Reading side-chain changes in a minibinder against cytochrome c

A loop phenylalanine, set among leucines, a methionine and charged side chains, marks this site on the target, cytochrome c from Pseudomonadota.

Target sequence: MKTTNIKRLAACSAAAAVGAAFFMATATQPVHAAAEPIGPKLTPRLKQMLSEEMLSVKQSAKMILDGLLAGDHSMVATQAQQIHDSFILERSLTEQDKKDLMKAASPEFLKLDGEFHQTAGKLAQAAQHKDYELQRFYYSRLVESCQSCHSQHATDRFPTFSGAQPEGHTH

Starting minibinder, 80 residues: NRKLTPKEIEQTRIMTQWQARMVASFQRQIKRDQDAIAASGGSDKEQDAADAAAIVGNQGQIRSTKQEMKEGREAIAASL

Structure prediction before any mutation:
Amino acid sequence: MKTTNIKRLAACSAAAAVGAAFFMATATQPVHAAAEPIGPKLTPRLKQMLSEEMLSVKQSAKMILDGLLAGDHSMVATQAQQIHDSFILERSLTEQDKKDLMKAASPEFLKLDGEFHQTAGKLAQAAQHKDYELQRFYYSRLVESCQSCHSQHATDRFPTFSGAQPEGHTH
Amino acid sequence: NRKLTPKEIEQTRIMTQWQARMVASFQRQIKRDQDAIAASGGSDKEQDAADAAAIVGNQGQIRSTKQEMKEGREAIAASL
């Protein structure tokens, strides 16, 4: 039994040779051009709504992790679907709020926002199909999407991504 | 009559895609409110009236957003 598993793990020794190629693979961090943060461009009302949305998304992401660790496909599917369906506009935006949001949100921000929500939808589908491997894959993509948006558009809130000190990020 | 640059075309496509998600959100809100009215069976007329008003408001937001999307698609088409 274990000897057969060790022989299958010996194929993982070939993966250790892939680990040597890992030194040769460029695991480069992209150098982000400094993007203007979205927060200062929002009205106070929209900034509060975005903050509440981000807290809700964070809570759902934590519950997804709990579901993944427990093998709870229903928890993962439900919480990932909630992220997919979440949107600032579900908080009863006025027509003026919609106009103010469109003025503040760059095309780059909108693209990342859309990709983030789409990734959550794919995670929900993976959970509905009870595919643990695909759930892990899309959860990692979800986390990557958070970091990408925060490092490009929220450096005022998350200055560590830019190398600036928290609250000490001055122009 | 001014043609969009390639960058402006891409920005307009991104905006239109985002607006489509906005419409989908309004449609989900309408569905939930319609279901709540149906489930009430007339048992809470004040809540039913609030839900109906929210439906009307969201229907208006869908119409305005779809018009903006149509204008974006037309601007792209005029530039290709």

The binder's first helix lies across target Phe87, Leu101, Met102 and Leu110 and presents arginines to target Asp85, Glu90 and Asp113. Its second helix meets target Leu93, Glu95 and Lys98. All structures and outcomes here are computed predictions, untested by experiment. Each mutant is made from the running best, initially the starting design.

Mutant 1. Once I14K is made, the predicted interaction with the target is severely undermined. Ile14, on the binder's first helix, rests against target Pro107, Leu110 and Lys111, and the mutant cannot be placed reliably. Lysine probably suits this spot poorly because it brings a positive charge to a largely nonpolar patch beside another lysine.

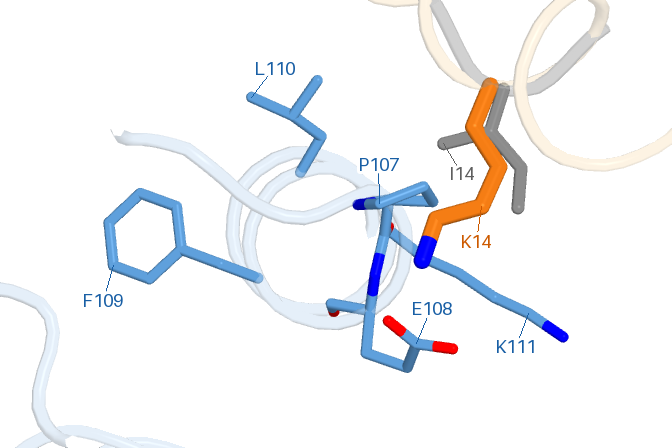
I14K overlaid on the earlier pose, with the old side chain gray, the new one orange and target residues, including Pro107, Leu110 and Lys111, blue. Each close-up shows one of several predicted models, with close polar atoms joined by dashes; only those that persist from model to model count as bonds in the text.

Mutant 2. R21E with Q61M is predicted to be highly unfavorable. Binder Arg21 forms a salt bridge with target Asp113 and touches Phe87 and His117, while binder Gln61 hydrogen-bonds to the backbone of target Leu93. No dependable pose emerges. Repulsion between the new glutamate and that aspartate is plausible, but the two changes cannot be separated.

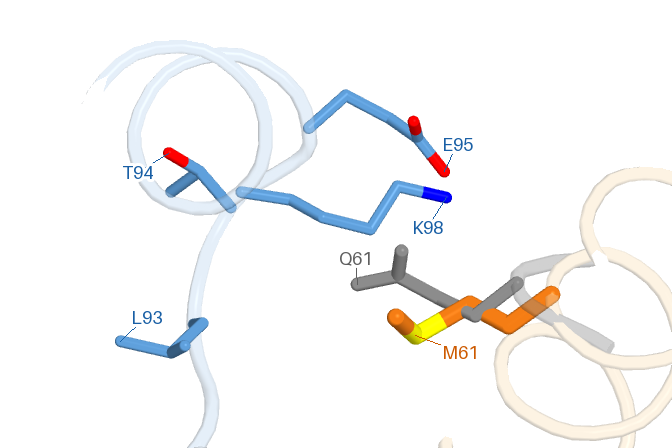
Q61M overlaid on the earlier pose, near target Leu93, Glu95 and Lys98.

Mutant 3. For E68F, the expected effect on binding is a decrease. Glu68, on the binder's second helix, only grazes target Lys98, and the mutant's placement is uncertain. An acid near that lysine may provide an attraction that an aromatic ring does not replace.

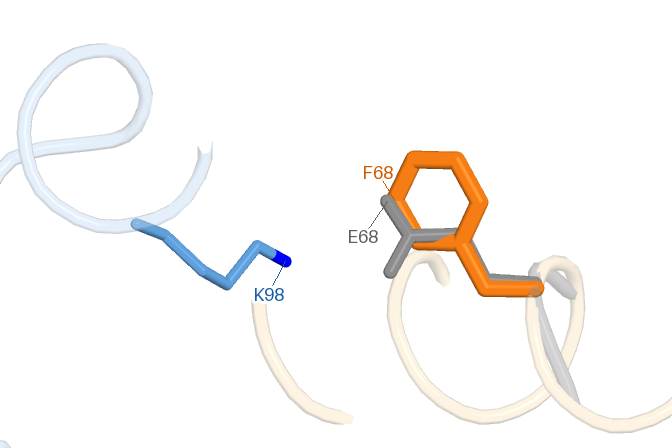
E68F overlaid on the earlier pose, beside target Lys98.

Mutant 4. With S25R and Q29N, modelled binding deteriorates sharply versus the running best. Binder Ser25 lies against target Phe87 and hydrogen-bonds to Glu90, which binder Gln29 also touches. Arginine may crowd the loop, or the shorter asparagine may fall short of it, but there is no trustworthy pose to decide.

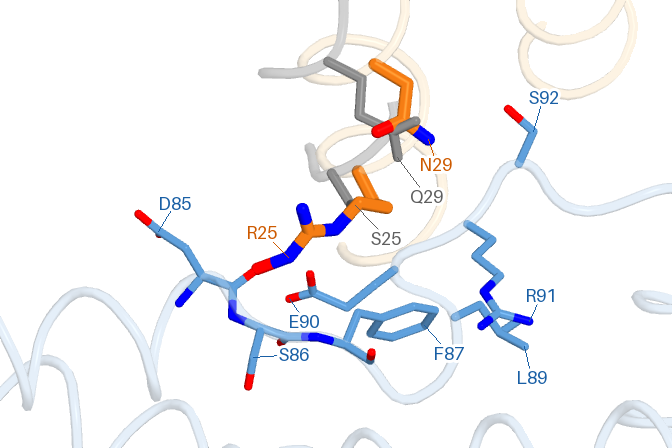
S25R and Q29N with target residues including Phe87, Leu89 and Glu90.

Mutant 5. Once R28K is made, the computed interaction is weakened. Binder Arg28 leans on target Asp85, pairs with its charge and hydrogen-bonds to its backbone, whereas lysine hardly reaches it. Since the charge is unchanged, arginine's length and broad hydrogen-bonding tip seem to be what matter.

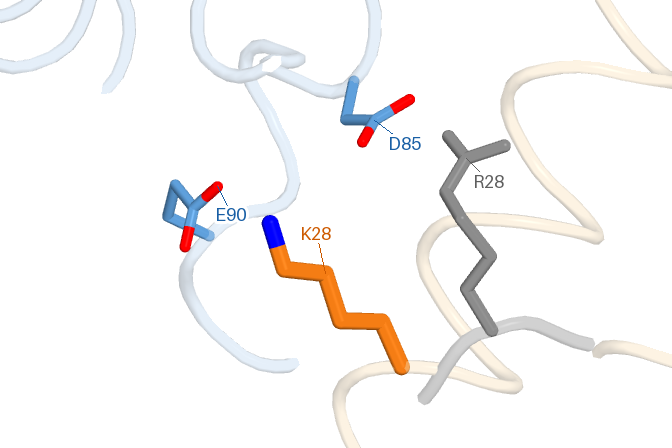
R28K beside target Asp85 and Glu90.

Mutant 6. Q61W is predicted to be very unfavorable against this target. It removes the glutamine that bonds to the backbone of target Leu93 and sits against Glu95, and no clear binding mode remains. The large, rigid indole may not fit there.

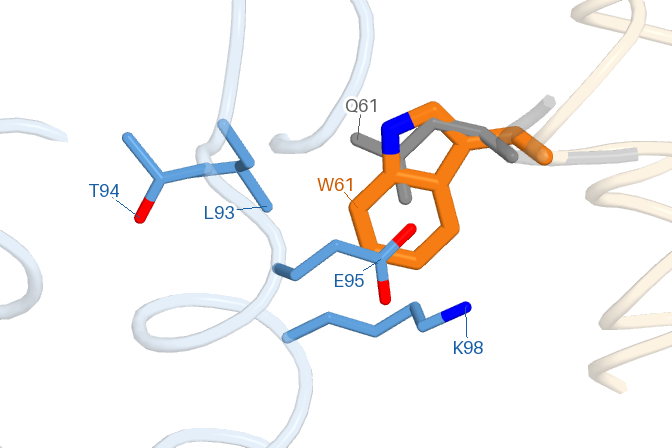
Q61W overlaid on the earlier pose, near target Leu93, Thr94 and Glu95.

Mutant 7. For R28H with E68Q, the prediction is a large decrease in binding. The original residues grip target Asp85 and brush target Lys98, respectively, and the mutant's position is unresolved. Both changes give up a charge complementary to the target, so either could contribute.

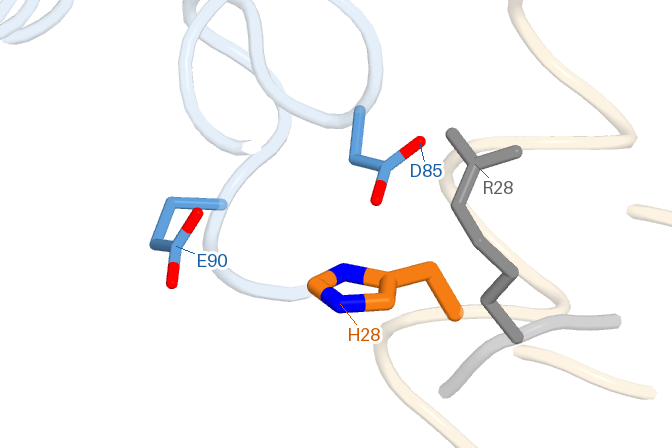
R28H beside target Asp85 and Glu90.

Mutant 8. With Q61L, predicted binding improves over the running best. Leucine gives up the backbone hydrogen bond and nestles against target Leu93 and Glu95, while binder Glu68 gains a salt bridge to target Lys98. A moderately sized nonpolar side chain apparently fits where tryptophan does not. This mutant becomes the running best.

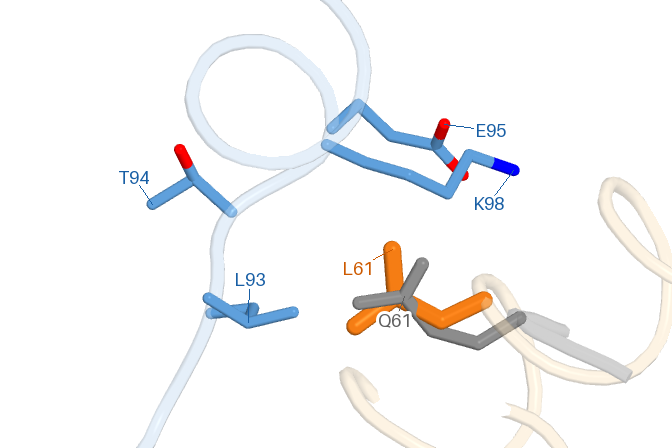
Q61L with target Leu93, Thr94, Glu95 and Lys98.

Mutant 9. Once R21V and Q29T are made, the modelled interaction is greatly undermined. Valine cannot keep binder Arg21's salt bridge to target Asp113, and threonine has less reach than binder Gln29 toward target Glu90. Either loss could matter, and the mutant has no reliable pose to inspect.

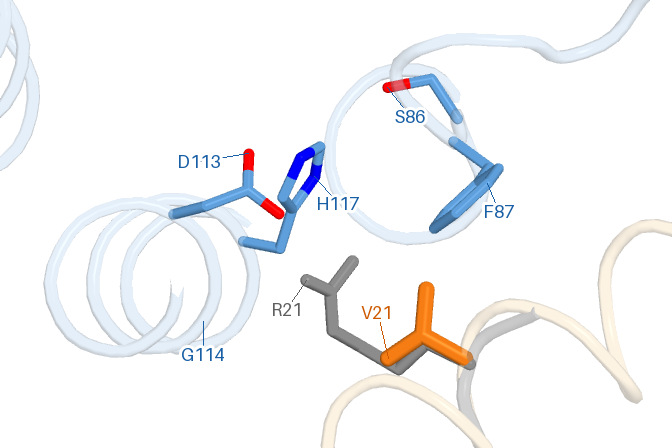
R21V overlaid on the earlier pose, near target Phe87, Asp113 and His117.

Mutant 10. G60Y is expected to be strongly unfavorable. Gly60, on the binder's second helix, makes only glancing contact with target Glu95. The tyrosine version cannot be positioned with confidence, perhaps because the helix passes too close to admit a ring.

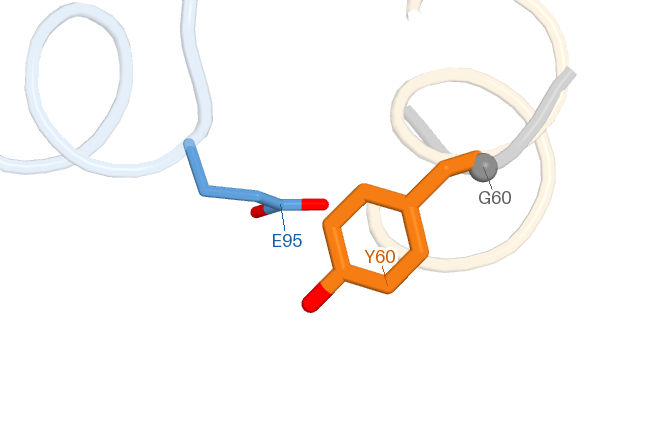
G60Y overlaid on the earlier pose, beside target Glu95.

Mutant 11. For Q11D with W18F, the computed effect on binding is an increase. Binder Phe18 loses tryptophan's hydrogen bond to target Asp113 but keeps contact with target Phe87, Leu101 and Leu110 and also reaches Met102. Binder Asp11 touches target Pro107 as glutamine does, and binder Lys7 gains a salt bridge to target Glu108. The smaller ring may settle better into the nonpolar patch, though neither change can be credited alone. Both are carried forward.

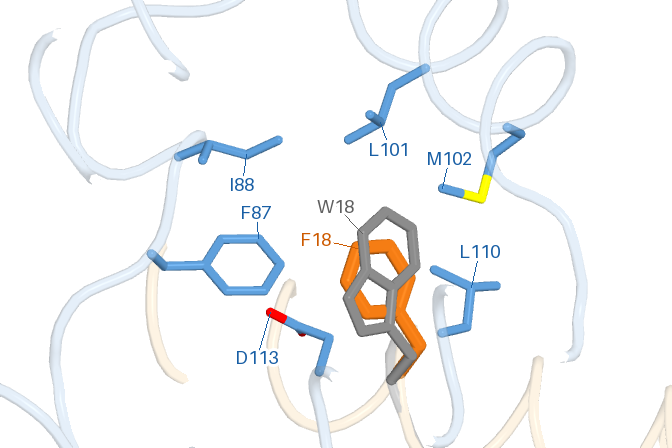
W18F among target Phe87, Leu101, Met102, Leu110 and Asp113.

Mutant 12. With S64T, predicted binding holds about steady. Threonine keeps serine's hydrogen bonds to target Glu95 and Lys98 and adds some packing against the glutamate. The shared hydroxyl seems to do the work, and the running best retains Ser64.

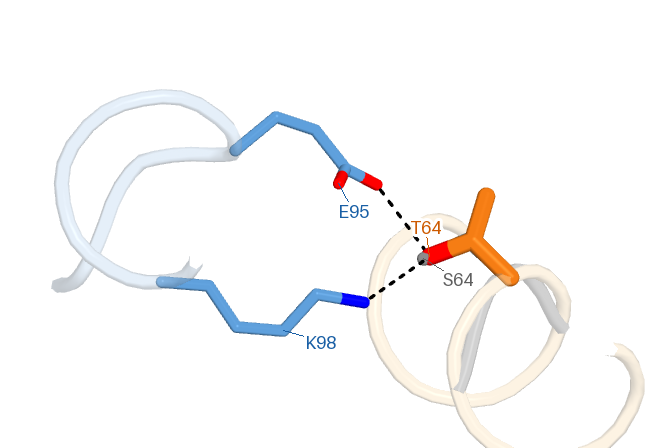
S64T with target Glu95 and Lys98.

Mutant 13. Once D11V and R28N are made, the predicted interaction is much weaker. Binder Val11 still touches target Pro107, but binder Asn28 loses arginine's hold on target Asp85 and its salt bridge, now with target Glu90. The binder shifts, parting its Lys7 from target Glu108 and its Met22 from target Met102. Losing the arginine is a plausible cause, although valine may contribute.

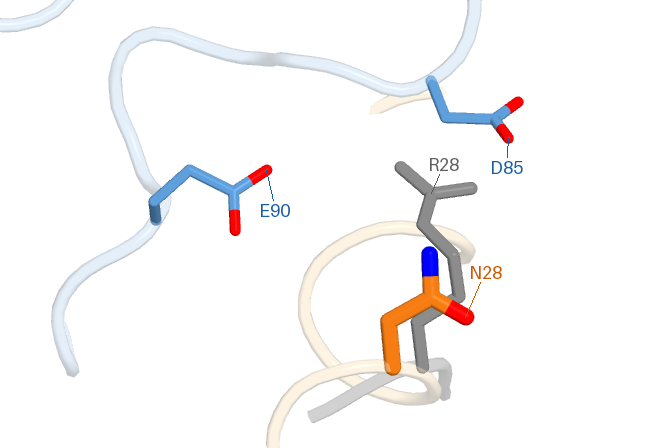
R28N beside target Asp85 and Glu90.

Mutant 14. M15I is predicted to be favorable. Binder Met15 lies against target Met102 and Leu110, whereas isoleucine scarcely meets them, and binder Met22 also loses contact with target Met102. These contacts do not explain the gain. The change joins the running best.

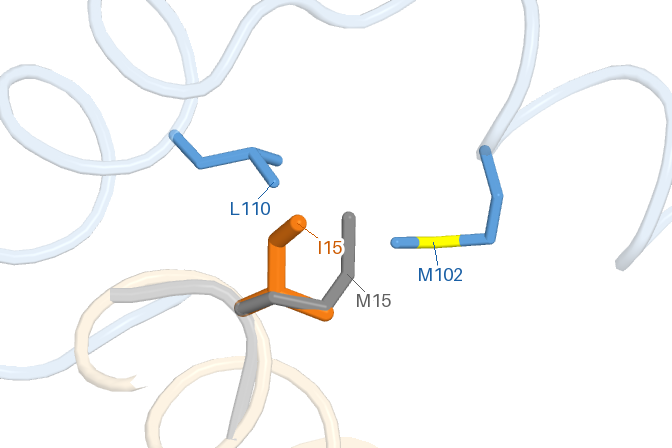
M15I near target Met102 and Leu110, with the old binder overlaid on the new pose.

Mutant 15. For I14V, essentially no difference in binding is expected. Valine meets target Pro107, Leu110 and Lys111 just as isoleucine does, suggesting that a slightly smaller branched hydrocarbon suffices. The running best keeps Ile14.

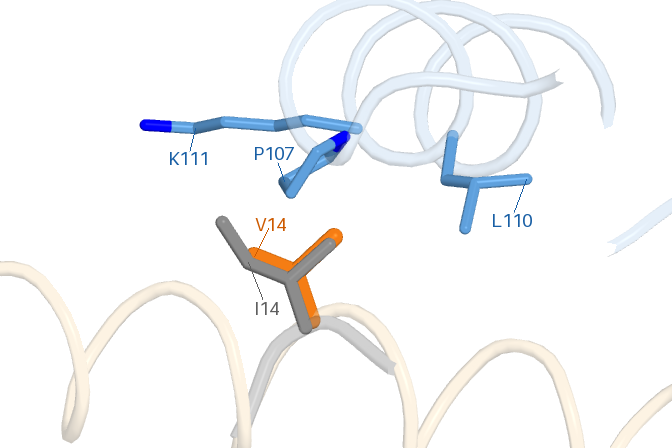
I14V with target Pro107, Leu110 and Lys111.

Mutant 16. With D11G and E68W, modelled binding deteriorates steeply. Binder Asp11 touches target Pro107, albeit near the like charge of target Glu108, and binder Glu68 pairs with target Lys98. No convincing pose results. Glycine may loosen the first helix, and tryptophan cannot form the salt bridge, but their shares are unknown.

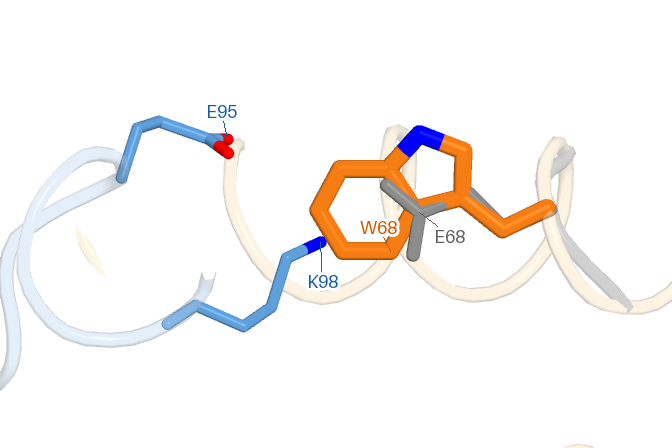
E68W overlaid on the earlier pose, near target Glu95 and Lys98.

The best design overall is mutant 14, which carries Q11D, M15I, W18F and Q61L. Its interface is modelled with confidence, and it is predicted to bind far better than the start.

Its sequence: NRKLTPKEIEDTRIITQFQARMVASFQRQIKRDQDAIAASGGSDKEQDAADAAAIVGNQGLIRSTKQEMKEGREAIAASL

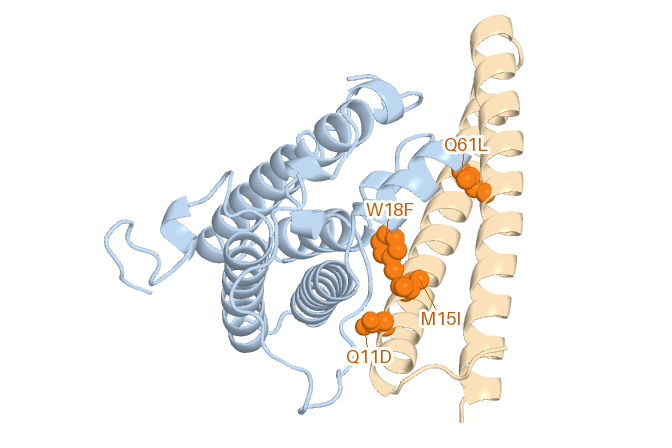
The whole final complex, with the target pale blue, the binder pale orange and side chains that differ from the start as orange spheres.

The predictions favor a nonpolar center on the binder's first helix: isoleucine or valine at 14 against target Pro107 and Leu110, with binder Phe18 and Met22 against target Phe87. Phenylalanine at 18 is supported only together with aspartate at 11, and isoleucine at 15 is preferred for unclear reasons. On the second helix, they favor leucine at 61 and a small hydroxyl side chain at 64.

Around this center they favor complementary charges: binder Arg21 with target Asp113, binder Arg28 and Arg32 at target Asp85 and Glu90, binder Lys7 with target Glu108, and binder Glu68 with target Lys98. They disfavor lysine at binder positions 14 and 28 and bulky aromatic rings at 60, 61 and 68. Replacing binder Arg21, Ser25 or Gln29 also looks risky, though that evidence comes only from paired changes.